Mutations in a nanobody designed against MSMEG_3845

The target was the UPF0235 protein MSMEG_3845 from Mycolicibacterium smegmatis.

Target sequence: MSETVVVRVKPGSRKGPLVETADDGTLTIYVQERAVDGKANAAVTKLLAAHLGVPPSRVELASGATARLKRFRIS

Starting nanobody, numbered sequentially along the chain: QVQLQESGGGLVQAGGSLRLSCVASGRTLGAPYMVWFRQAPGKERKFVAAILFRASNYAESVKGRFTISRDNAKNTVHLQMNSLKPEDTAVYYCHSRDGAIGERYWGKGTQVTVSS

Predicted starting complex, target first:
């Protein structure tokens, strides 16, 4: 089954790697990688996959590559 | 499209337990992201617990006391609430998010009242 989840990403954060749910129910992912390096999206994908217990190949960034809110497809 | 129905609320004394259920209809709860919120009188609706596939997250105020779980065969998500406190008094809402099209579904809520 393929599902889509919207996550809020906090790149360049000493809190990372961390997955938590914000008070408004939004899944929020902290990574130490900075957005300017272009590495934050890959780090978020790996961390989300680990959090879910699925292989990274099942987790795909669907939209929001440059946005604070990103949509991931999980197959 | 999706309808959510909560049950299991009620009046309980401090220290007691309740088990809430949220039954979904309209589409399969193979959909991974389900959230419990609660709203005390005069307050904003606040996150309680969430489950995404088999991963769960909790608000700090309920960690160790509440457990979220799912039974996909019955399209049901549960919230086991132990060691209840008067501050847990609220209407509890089941919430589903569909990230693909931005749809958000809310149940009608179930009242939980914890007396001292």
């Amino acid at each position: 089954m393929s599902e889509t989840v919207v996550v809020r990403v906090k790149p360049g954060s000493r809190k990372g790697p961390l997955v938590e749910t914000a008070d408004d129910g939004t899944l929020t992912i902290y990574v130490q990688e900075r957005a300017v390096d272009g590495k934050a999206n890959a780090a978020v994908t790996k961390l989300l996959a680990a959090h879910l217990g699925v292989p990274p190949s099942r987790v795909e960034l669907a939209s929001g590559a440059t946005a604070r809110l990103k949509r991931f497809r999980i197959s | 499209q999706v309808q959510l129905q909560e049950s299991g609320g009620g009046l309980v004394q401090a220290g007691g337990s309740l088990r809430l259920s949220c039954v979904a209809s309209g589409r399969t709860l193979g959909a991974p992201y389900m959230v419990w919120f609660r709203q005390a009188p005069g307050k904003e609706r606040k996150f309680v617990a969430a489950i995404l596939f088999r991963a769960s997250n909790y608000a700090e105020s309920v960690k160790g006391r509440f457990t979220i779980s799912r039974d996909n065969a019955k399209n049901t998500v549960h919230l086991q609430m132990n060691s209840l406190k008067p501050e847990d008094t609220a209407v509890y809402y089941c919430h589903s998010r569909d990230g693909a099209i931005g749809e958000r579904y809310w149940g009608k809520g179930t009242q939980v009242t914890v007396s001292s």

Binding was never measured, and every structure and outcome described here was a computational prediction.

Mutant 1. The binder mutations p.Ala50Gln/p.Ala55Thr enlarged two CDR2 alanines. Ala50 had grazed target Thr21, and Ala55 had rested against His51 in a target helix. The mutant ranked far lower than the starting design, which remained the reference. The model could not place it reliably on the target. Crowding was a plausible cause, though either mutation could have been responsible.

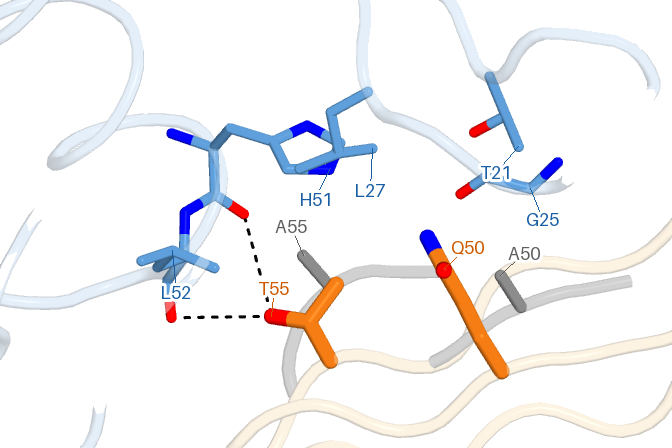
Binder mutations p.Ala50Gln/p.Ala55Thr near target Thr21, His51 and Leu52, with old side chains gray, new ones orange and target residues blue. Each close-up shows one of several predicted models, with close polar atoms joined by dashes; the discussion ignores those that don't recur across predictions.

Mutant 2. Next came p.Tyr33Glu/p.Phe53Gly/p.Ala100Arg, one mutation in each CDR. Binder Tyr33 had hydrogen-bonded to the backbone of target Gly25, Phe53 had lain against target Leu52 and Ile74, and Ala100 had brushed target Thr4 and Arg71. A large predicted loss followed, and no dependable complex emerged. The mutant had given up a hydrogen-bond donor and a hydrophobic ring while adding positive charge near target Arg71, and any of these could have hurt.

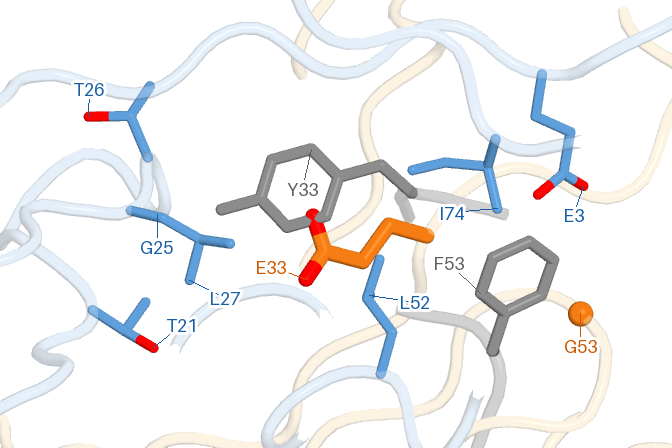
Binder mutations p.Tyr33Glu/p.Phe53Gly with target Thr21, Gly25, Leu52 and Ile74.

Mutant 3. In p.Tyr33Arg/p.Gly102Asp, the binder's CDR1 tyrosine that bonded to target Gly25 was replaced, along with a CDR3 glycine that had no steady contact. This mutant ranked higher and became the reference. Arg33 kept the Gly25 bond and also reached target Thr21, as suited a long side chain with several donors, while Asp102 made no lasting contact. Binder Phe47 and Asp98 gained contacts with target Gly25 and Val5/Val6 respectively, although Arg97 left Gly25 and Gly99 lost its bond to target Arg71. Arg33 seemed the likelier contributor, but it was not tested alone.

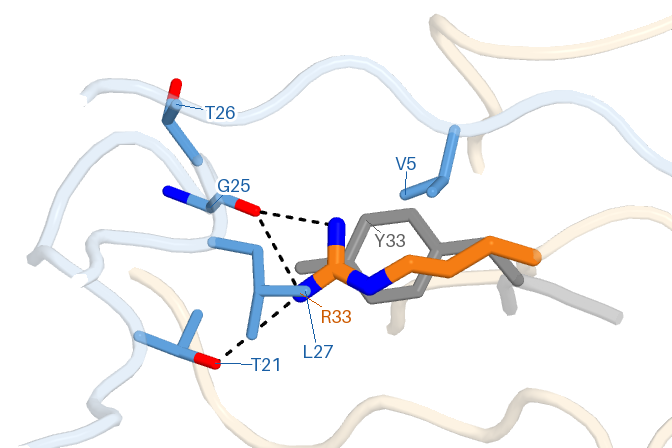
Binder mutation p.Tyr33Arg among target Val5, Thr21, Gly25, Thr26 and Leu27.

Mutant 4. The pair p.Ala31Ile/p.Arg97Lys altered CDR1 and CDR3. The backbone of binder Ala31 had bonded to target Glu3, and Arg97 to the backbone of target Asp24. By the model, the mutant was far less likely to bind, and its position on the target was uncertain. Lysine kept the charge but lacked arginine's broad hydrogen-bonding group, which may have mattered, as may the branched bulk of isoleucine.

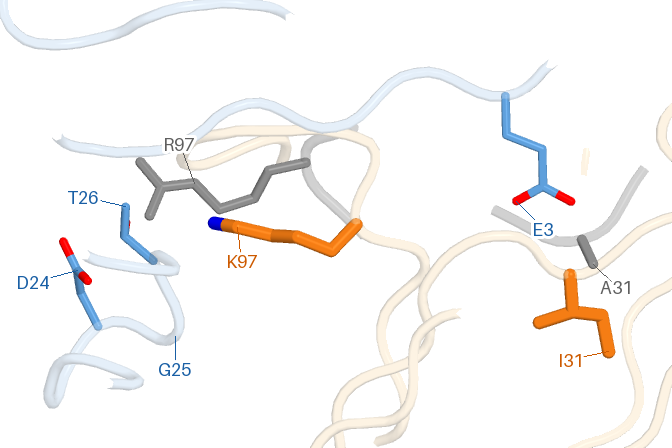
Binder mutations p.Ala31Ile/p.Arg97Lys beside target Glu3, Asp24, Gly25 and Thr26.

Mutant 5. With p.Pro32Ala/p.Asn57Thr, two lightly engaged binder residues changed. In the reference, Pro32 had skimmed target Glu3, and Asn57 in CDR2 had only brushed target Thr21, Leu27 and His51. The predicted effect was positive, and both mutations were carried forward. Thr57 hydrogen-bonded to Thr21, Ala32 stayed at the fringe of Glu3, and binder Arg27 formed a salt bridge with Glu3. Threonine's short side chain may have held its hydroxyl well for the target strand, though removing proline could also have helped CDR1 settle.

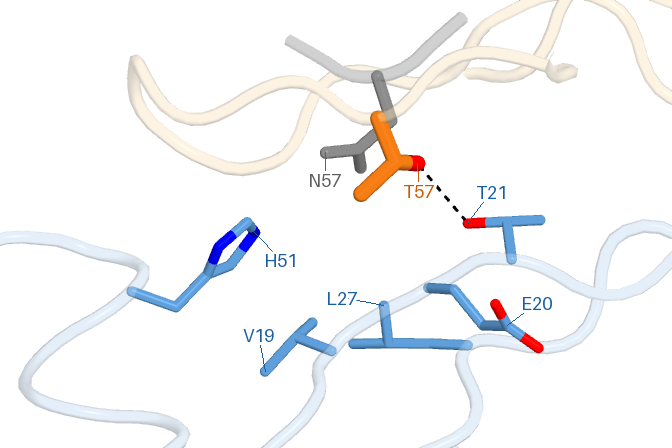
Binder mutation p.Asn57Thr next to target Val19, Glu20, Thr21, Leu27 and His51.

Mutant 6. The mutations p.Ala55Gly/p.Ser56Ile fell on CDR2 neighbors facing the target helix. Binder Ala55 had pressed against target His51 and Leu52, while Ser56 had just reached His51. The result was a predicted gain and a new reference. Both new residues touched the helix only lightly, but binder Phe53 gained packing with target Leu52 and Val54, and the backbone of binder Arg54 bonded to that of target Leu52. Binder Ala31 lost its bond to target Glu3. Glycine's small size and flexibility may have let the loop fit the helix end better, so that the benefit appeared at neighboring residues.

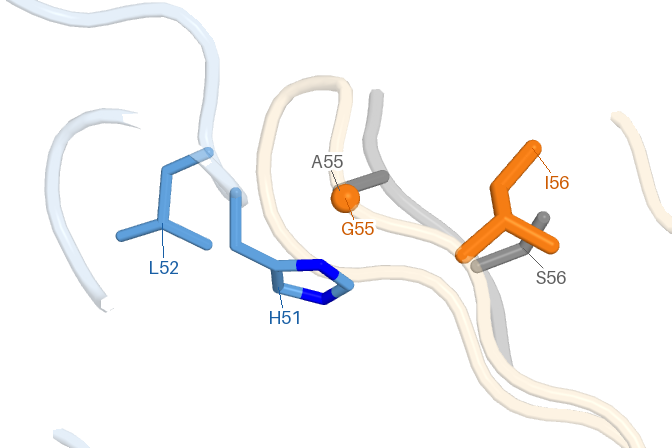
Binder mutations p.Ala55Gly/p.Ser56Ile facing target His51 and Leu52.

Mutant 7. Larger hydrophobic side chains entered the binder through p.Ala32Leu/p.Ala50Ile. Ala32 had made only glancing contact with target Glu3, and Ala50 with target Thr21. The mutant ranked far below the reference and had no trustworthy placement. Position 50 had now been enlarged in two mutants with similar results, suggesting that a light contact did not necessarily mean spare room, although Leu32 could have contributed.

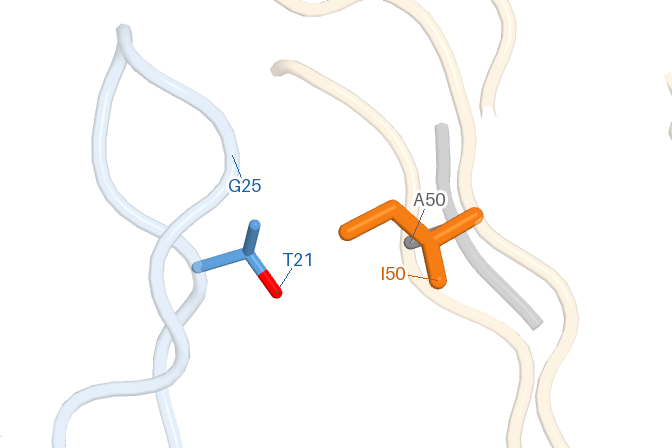
Binder mutation p.Ala50Ile near target Thr21 and Gly25.

Mutant 8. Two starting residues returned in p.Arg33Tyr/p.Gly55Ala. Binder Arg33 had bonded to target Thr21 and Gly25, and Gly55 had sat lightly by target His51 and Leu52. The predicted effect was strongly negative. Tyr33 kept the Gly25 bond and leaned on target Val5, but no longer bonded to Thr21. Ala55 pressed on the helix again, while binder Arg54 lost its backbone bond to target Leu52 and Thr57 left target Glu20. The added packing apparently did not make up for the lost hydrogen bonds.

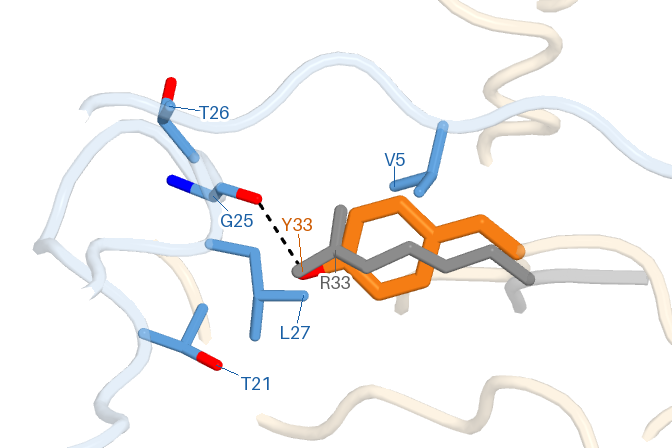
Binder mutation p.Arg33Tyr with target Val5, Thr21, Gly25, Thr26 and Leu27.

Mutant 9. The combination p.Leu29Trp/p.Arg33Ile/p.Phe53Ser spanned CDR1 and CDR2. Binder Leu29 had grazed target Glu3, Arg33 had bonded to target Thr21 and Gly25, and Phe53 had covered target Glu3, Leu52, Val54 and Ile74. The model judged binding much less likely and found no convincing arrangement. Isoleucine could not supply arginine's hydrogen bonds, and serine was too small and polar to cover a hydrophobic patch. Either offered an explanation, and the part played by Trp29 was unknown.

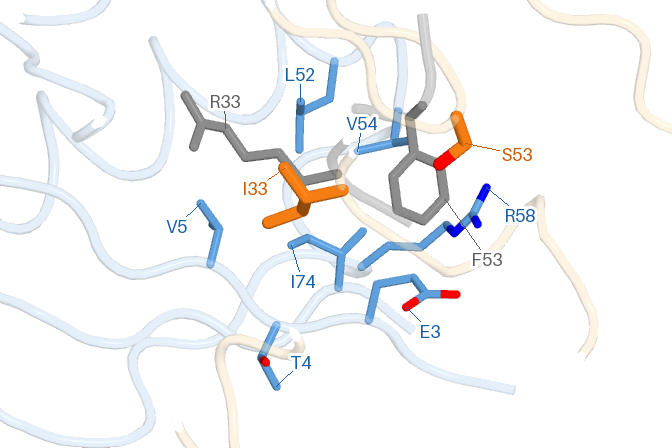
Binder mutations p.Arg33Ile/p.Phe53Ser, laid onto the reference pose, with target Glu3, Val5, Leu52, Val54 and Ile74.

Mutant 10. Both mutations in p.Ala50Val/p.Thr57Gly lay near target Thr21. Binder Ala50 had touched it faintly, whereas Thr57 had hydrogen-bonded to it and rested on target Glu20. The predicted loss was large, with the complex left ill defined. Glycine removed the threonine hydroxyl, and valine added branching where glutamine and isoleucine had already accompanied losses. Both changes may have disturbed the fit to this strand.

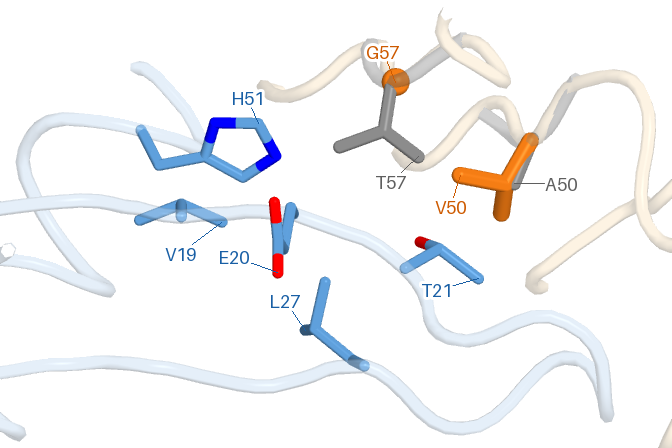
Binder mutations p.Ala50Val/p.Thr57Gly, laid onto the reference pose, near target Glu20, Thr21, Leu27 and His51.

Mutant 11. In p.Gly55Ser/p.Asp98Glu, each binder side chain grew a little. Gly55 had skirted target His51 and Leu52, and the backbone of Asp98 in CDR3 had bonded to target Thr4. The mutant ranked much lower. Ser55 touched and hydrogen-bonded to His51, while Glu98 lay against target Val5 and Val6 without the Thr4 bond, and binder Thr57 lost contact with target Glu20. A new hydrogen bond was thus no guarantee of improvement. Serine may have displaced CDR2, or the longer acid may have suited the nonpolar valines poorly.

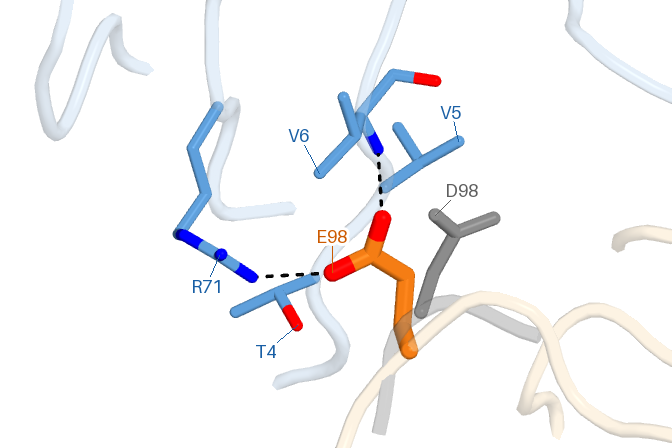
Binder mutation p.Asp98Glu alongside target Thr4, Val5, Val6 and Arg71.

Mutant 12. The mutations p.Leu29Val/p.Gly30Ser/p.Arg104His lay at the binder's periphery. Leu29 in CDR1 had brushed target Glu3, while Gly30 and the CDR3 residue Arg104 had no steady contact. By the model, this mutant was more likely to bind, and it became the reference. None of the new residues held a target contact. Elsewhere, binder Gly55 gained a backbone bond to target His51, Phe53 left target Glu3, and Arg97 settled on target Val6, close to the like-charged Arg71. The contacts did not clearly explain the gain, which may have come indirectly from loop shape.

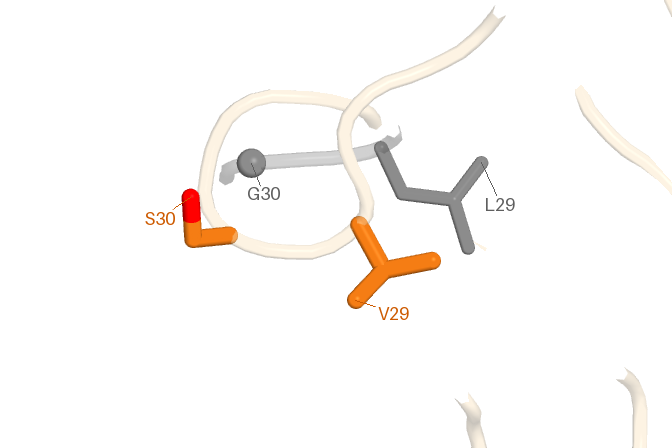
Binder mutations p.Leu29Val/p.Gly30Ser, with no target residue close enough to be drawn.

Mutant 13. The pair p.Gly55Ala/p.Thr57Asn restored two starting CDR2 residues. Binder Gly55 had bonded backbone to backbone with target His51, and Thr57 had engaged target Glu20 and Thr21. The predicted effect was negative. Ala55 lay against target His51 and Leu52 without the backbone bond, and Asn57 merely grazed Thr21 and His51. Binder Arg33 also left target Leu27, while Phe47 gained contact with target Gly25. As in mutant 8, trading hydrogen bonds for packing appeared unfavorable.

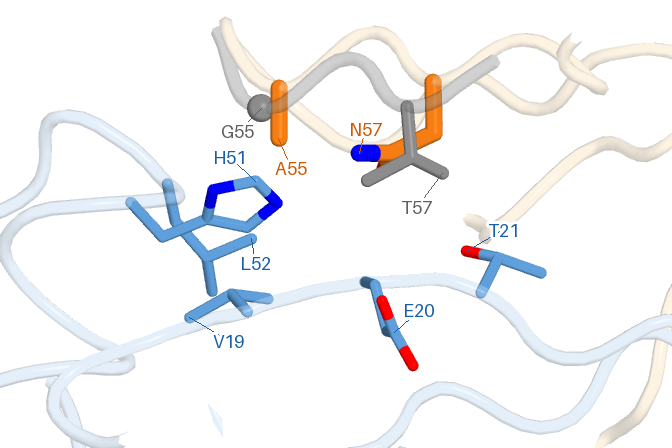
Binder mutations p.Gly55Ala/p.Thr57Asn with target Glu20, Thr21, His51 and Leu52.

Mutant 14. Two binder arginines were replaced in p.Arg33Gln/p.Arg97Tyr. Arg33 had bonded to target Thr21 and Gly25 and rested on target Leu27, while Arg97 had lain on target Val6 near Arg71. A large predicted loss resulted. Gln33 only skimmed target Glu3, Val5 and Gly25, probably being too short to bridge as arginine had. Tyr97 kept the Val6 contact, but a salt bridge that binder Asp102 made with Arg71 in the reference disappeared. Any relief of charge repulsion at position 97 was evidently outweighed.

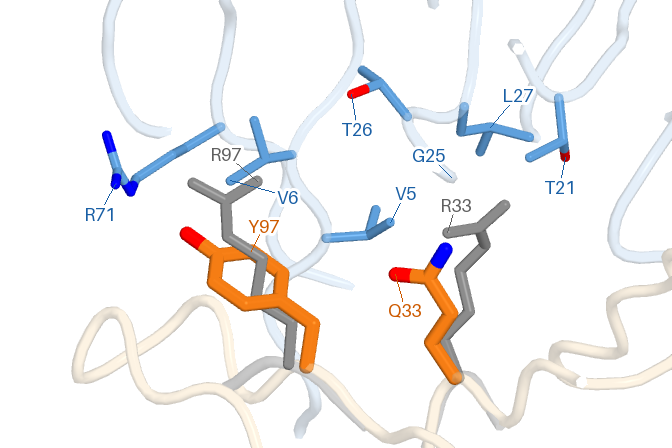
Binder mutations p.Arg33Gln/p.Arg97Tyr among target Val6, Thr21, Gly25, Leu27 and Arg71.

Mutant 15. Next, p.Arg54Lys/p.Asp102Leu changed binder Arg54, whose backbone had bonded to target Leu52, and Asp102, the salt-bridge partner of target Arg71. The mutant ranked about level with the reference, which was retained. Lys54 kept the bond, as expected for a main-chain interaction, and Leu102 lightly touched target Val6 and Arg71. Binder Ala100 gained a backbone bond to Arg71, and binder Arg97 was no longer close to that positive charge. The salt bridge seemed dispensable, or else these shifts compensated for it.

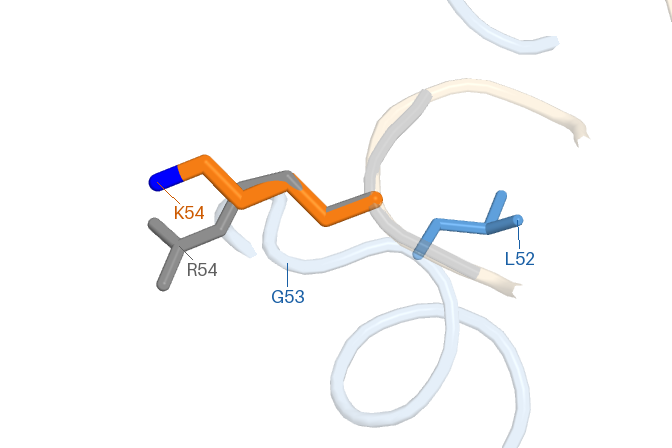
Binder mutation p.Arg54Lys beside target Leu52 and Gly53.

Mutant 16. In p.Gly55Thr/p.Gly99Glu, two binder glycines received side chains. Through their backbones, Gly55 had bonded to target His51, and Gly99 in CDR3 to target Thr4 and Arg71. Binding became far less likely, by the model, and no reliable docking was obtained. Glycine allows close approach and backbone angles that other residues resist, so either mutation could have disrupted these main-chain bonds.

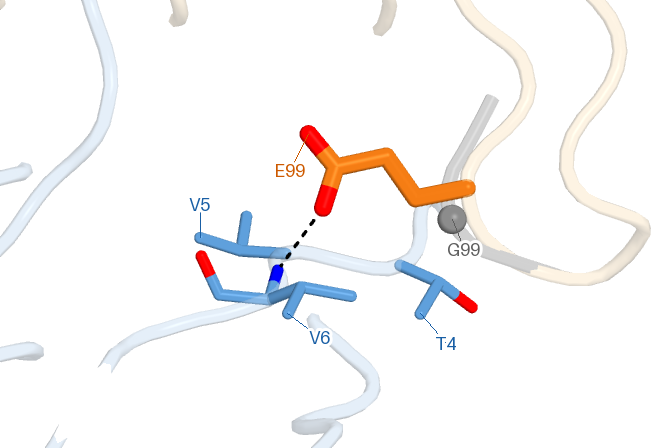
Binder mutation p.Gly99Glu by target Thr4, Val5 and Val6.

Mutant 17. The mutations p.Ala31Asn/p.Arg97Trp replaced binder Ala31, at the edge of target Glu3, and Arg97, which had lain on target Val6 near Arg71. This mutant ranked far lower. Asn31 brushed target Met1 and Glu3, Trp97 kept the Val6 contact, and binder Phe47 gained contact with target Gly25. These contacts did not account for the loss. Still, lysine, tyrosine and tryptophan at position 97 had all accompanied large losses, hinting at a role for arginine beyond charge or packing.

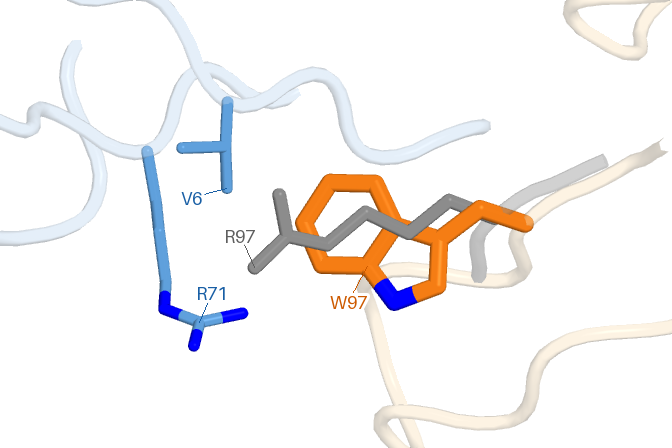
Binder mutation p.Arg97Trp near target Val6 and Arg71.

Mutant 18. Aromatic rings entered CDR2 with p.Leu52Phe/p.Ile56Tyr. The binder's Leu52 had nestled against the target's Val5 and Leu52, and Ile56 had grazed target His51. The predicted effect was roughly neutral, and the reference stood. Phe52 kept the leucine's contacts and extended to target Glu3 and Ile74, while Tyr56 remained marginal to His51. Both sites seemed to have room for a ring, but the wider contact brought no evident benefit.

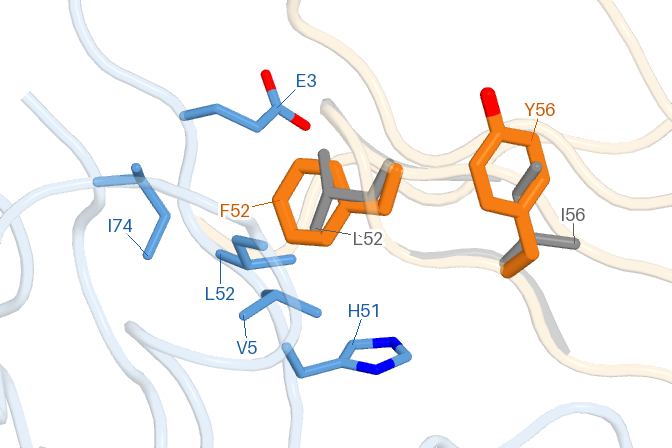
Binder mutations p.Leu52Phe/p.Ile56Tyr with target Glu3, Val5, His51, Leu52 and Ile74.

Mutant 19. The pair p.Arg27Glu/p.Arg33Ala changed two CDR1 arginines. Binder Arg27 had formed a salt bridge with target Glu3, and Arg33 had engaged target Thr21, Gly25 and Leu27. The predicted loss was large, and the model settled on no credible complex. Glutamate would be expected to repel Glu3, and alanine could make none of arginine's side-chain hydrogen bonds, so both mutations may have contributed.

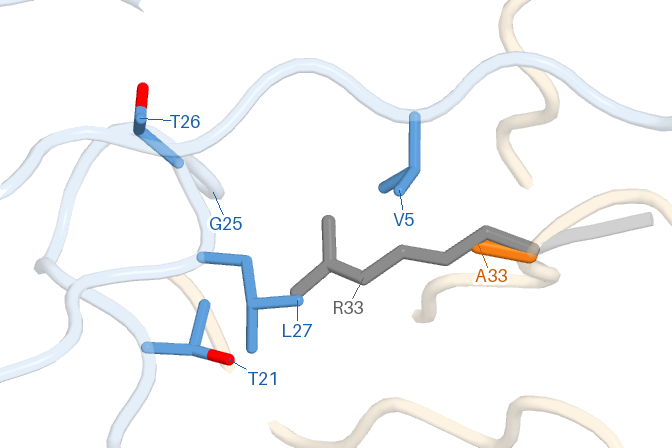
Binder mutation p.Arg33Ala, laid onto the reference pose, with target Thr21, Gly25, Thr26 and Leu27.

The best design overall was mutant 12, which ranked far higher than the start and had a confidently predicted interface. It carried p.Leu29Val/p.Gly30Ser/p.Pro32Ala/p.Tyr33Arg/p.Ala55Gly/p.Ser56Ile/p.Asn57Thr/p.Gly102Asp/p.Arg104His.

Final sequence: QVQLQESGGGLVQAGGSLRLSCVASGRTVSAARMVWFRQAPGKERKFVAAILFRGITYAESVKGRFTISRDNAKNTVHLQMNSLKPEDTAVYYCHSRDGAIDEHYWGKGTQVTVSS

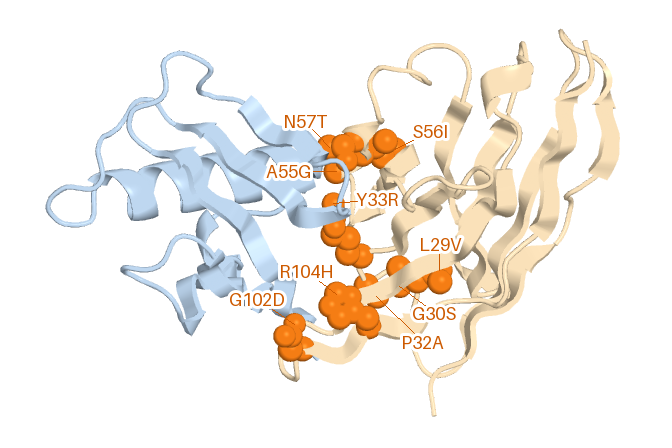
The whole final complex, with the target pale blue, the binder pale orange and side chains that differ from the start as orange spheres.

Mutations always came in groups, so the preferences at single positions were inferences. Along the target segment from Glu20 to Leu27, the predictions favored well-placed hydrogen bonding: arginine at binder position 33 to span Thr21 and Gly25, and threonine at 57 to meet Thr21. The binder's framework residues Phe37 and Phe47, never varied, covered the adjoining turn around target Asp23 and Asp24. On the patch formed by target Val5, Leu52, Val54 and Ile74, the predictions favored large hydrophobic residues, with leucine or phenylalanine at binder position 52 and phenylalanine at 53.

Close backbone contact was also favored, with binder Gly55 at target His51 and Gly99 at target Thr4. Binder Arg27 complemented target Glu3, and Arg97 was best kept despite the nearby target Arg71. Binder positions 54, 56 and 102 appeared more tolerant. The predictions weighed against enlarging binder Ala50, adding side chains at 55 or 99, putting small residues at 53, placing an acid at 27, and replacing Arg33 or Arg97.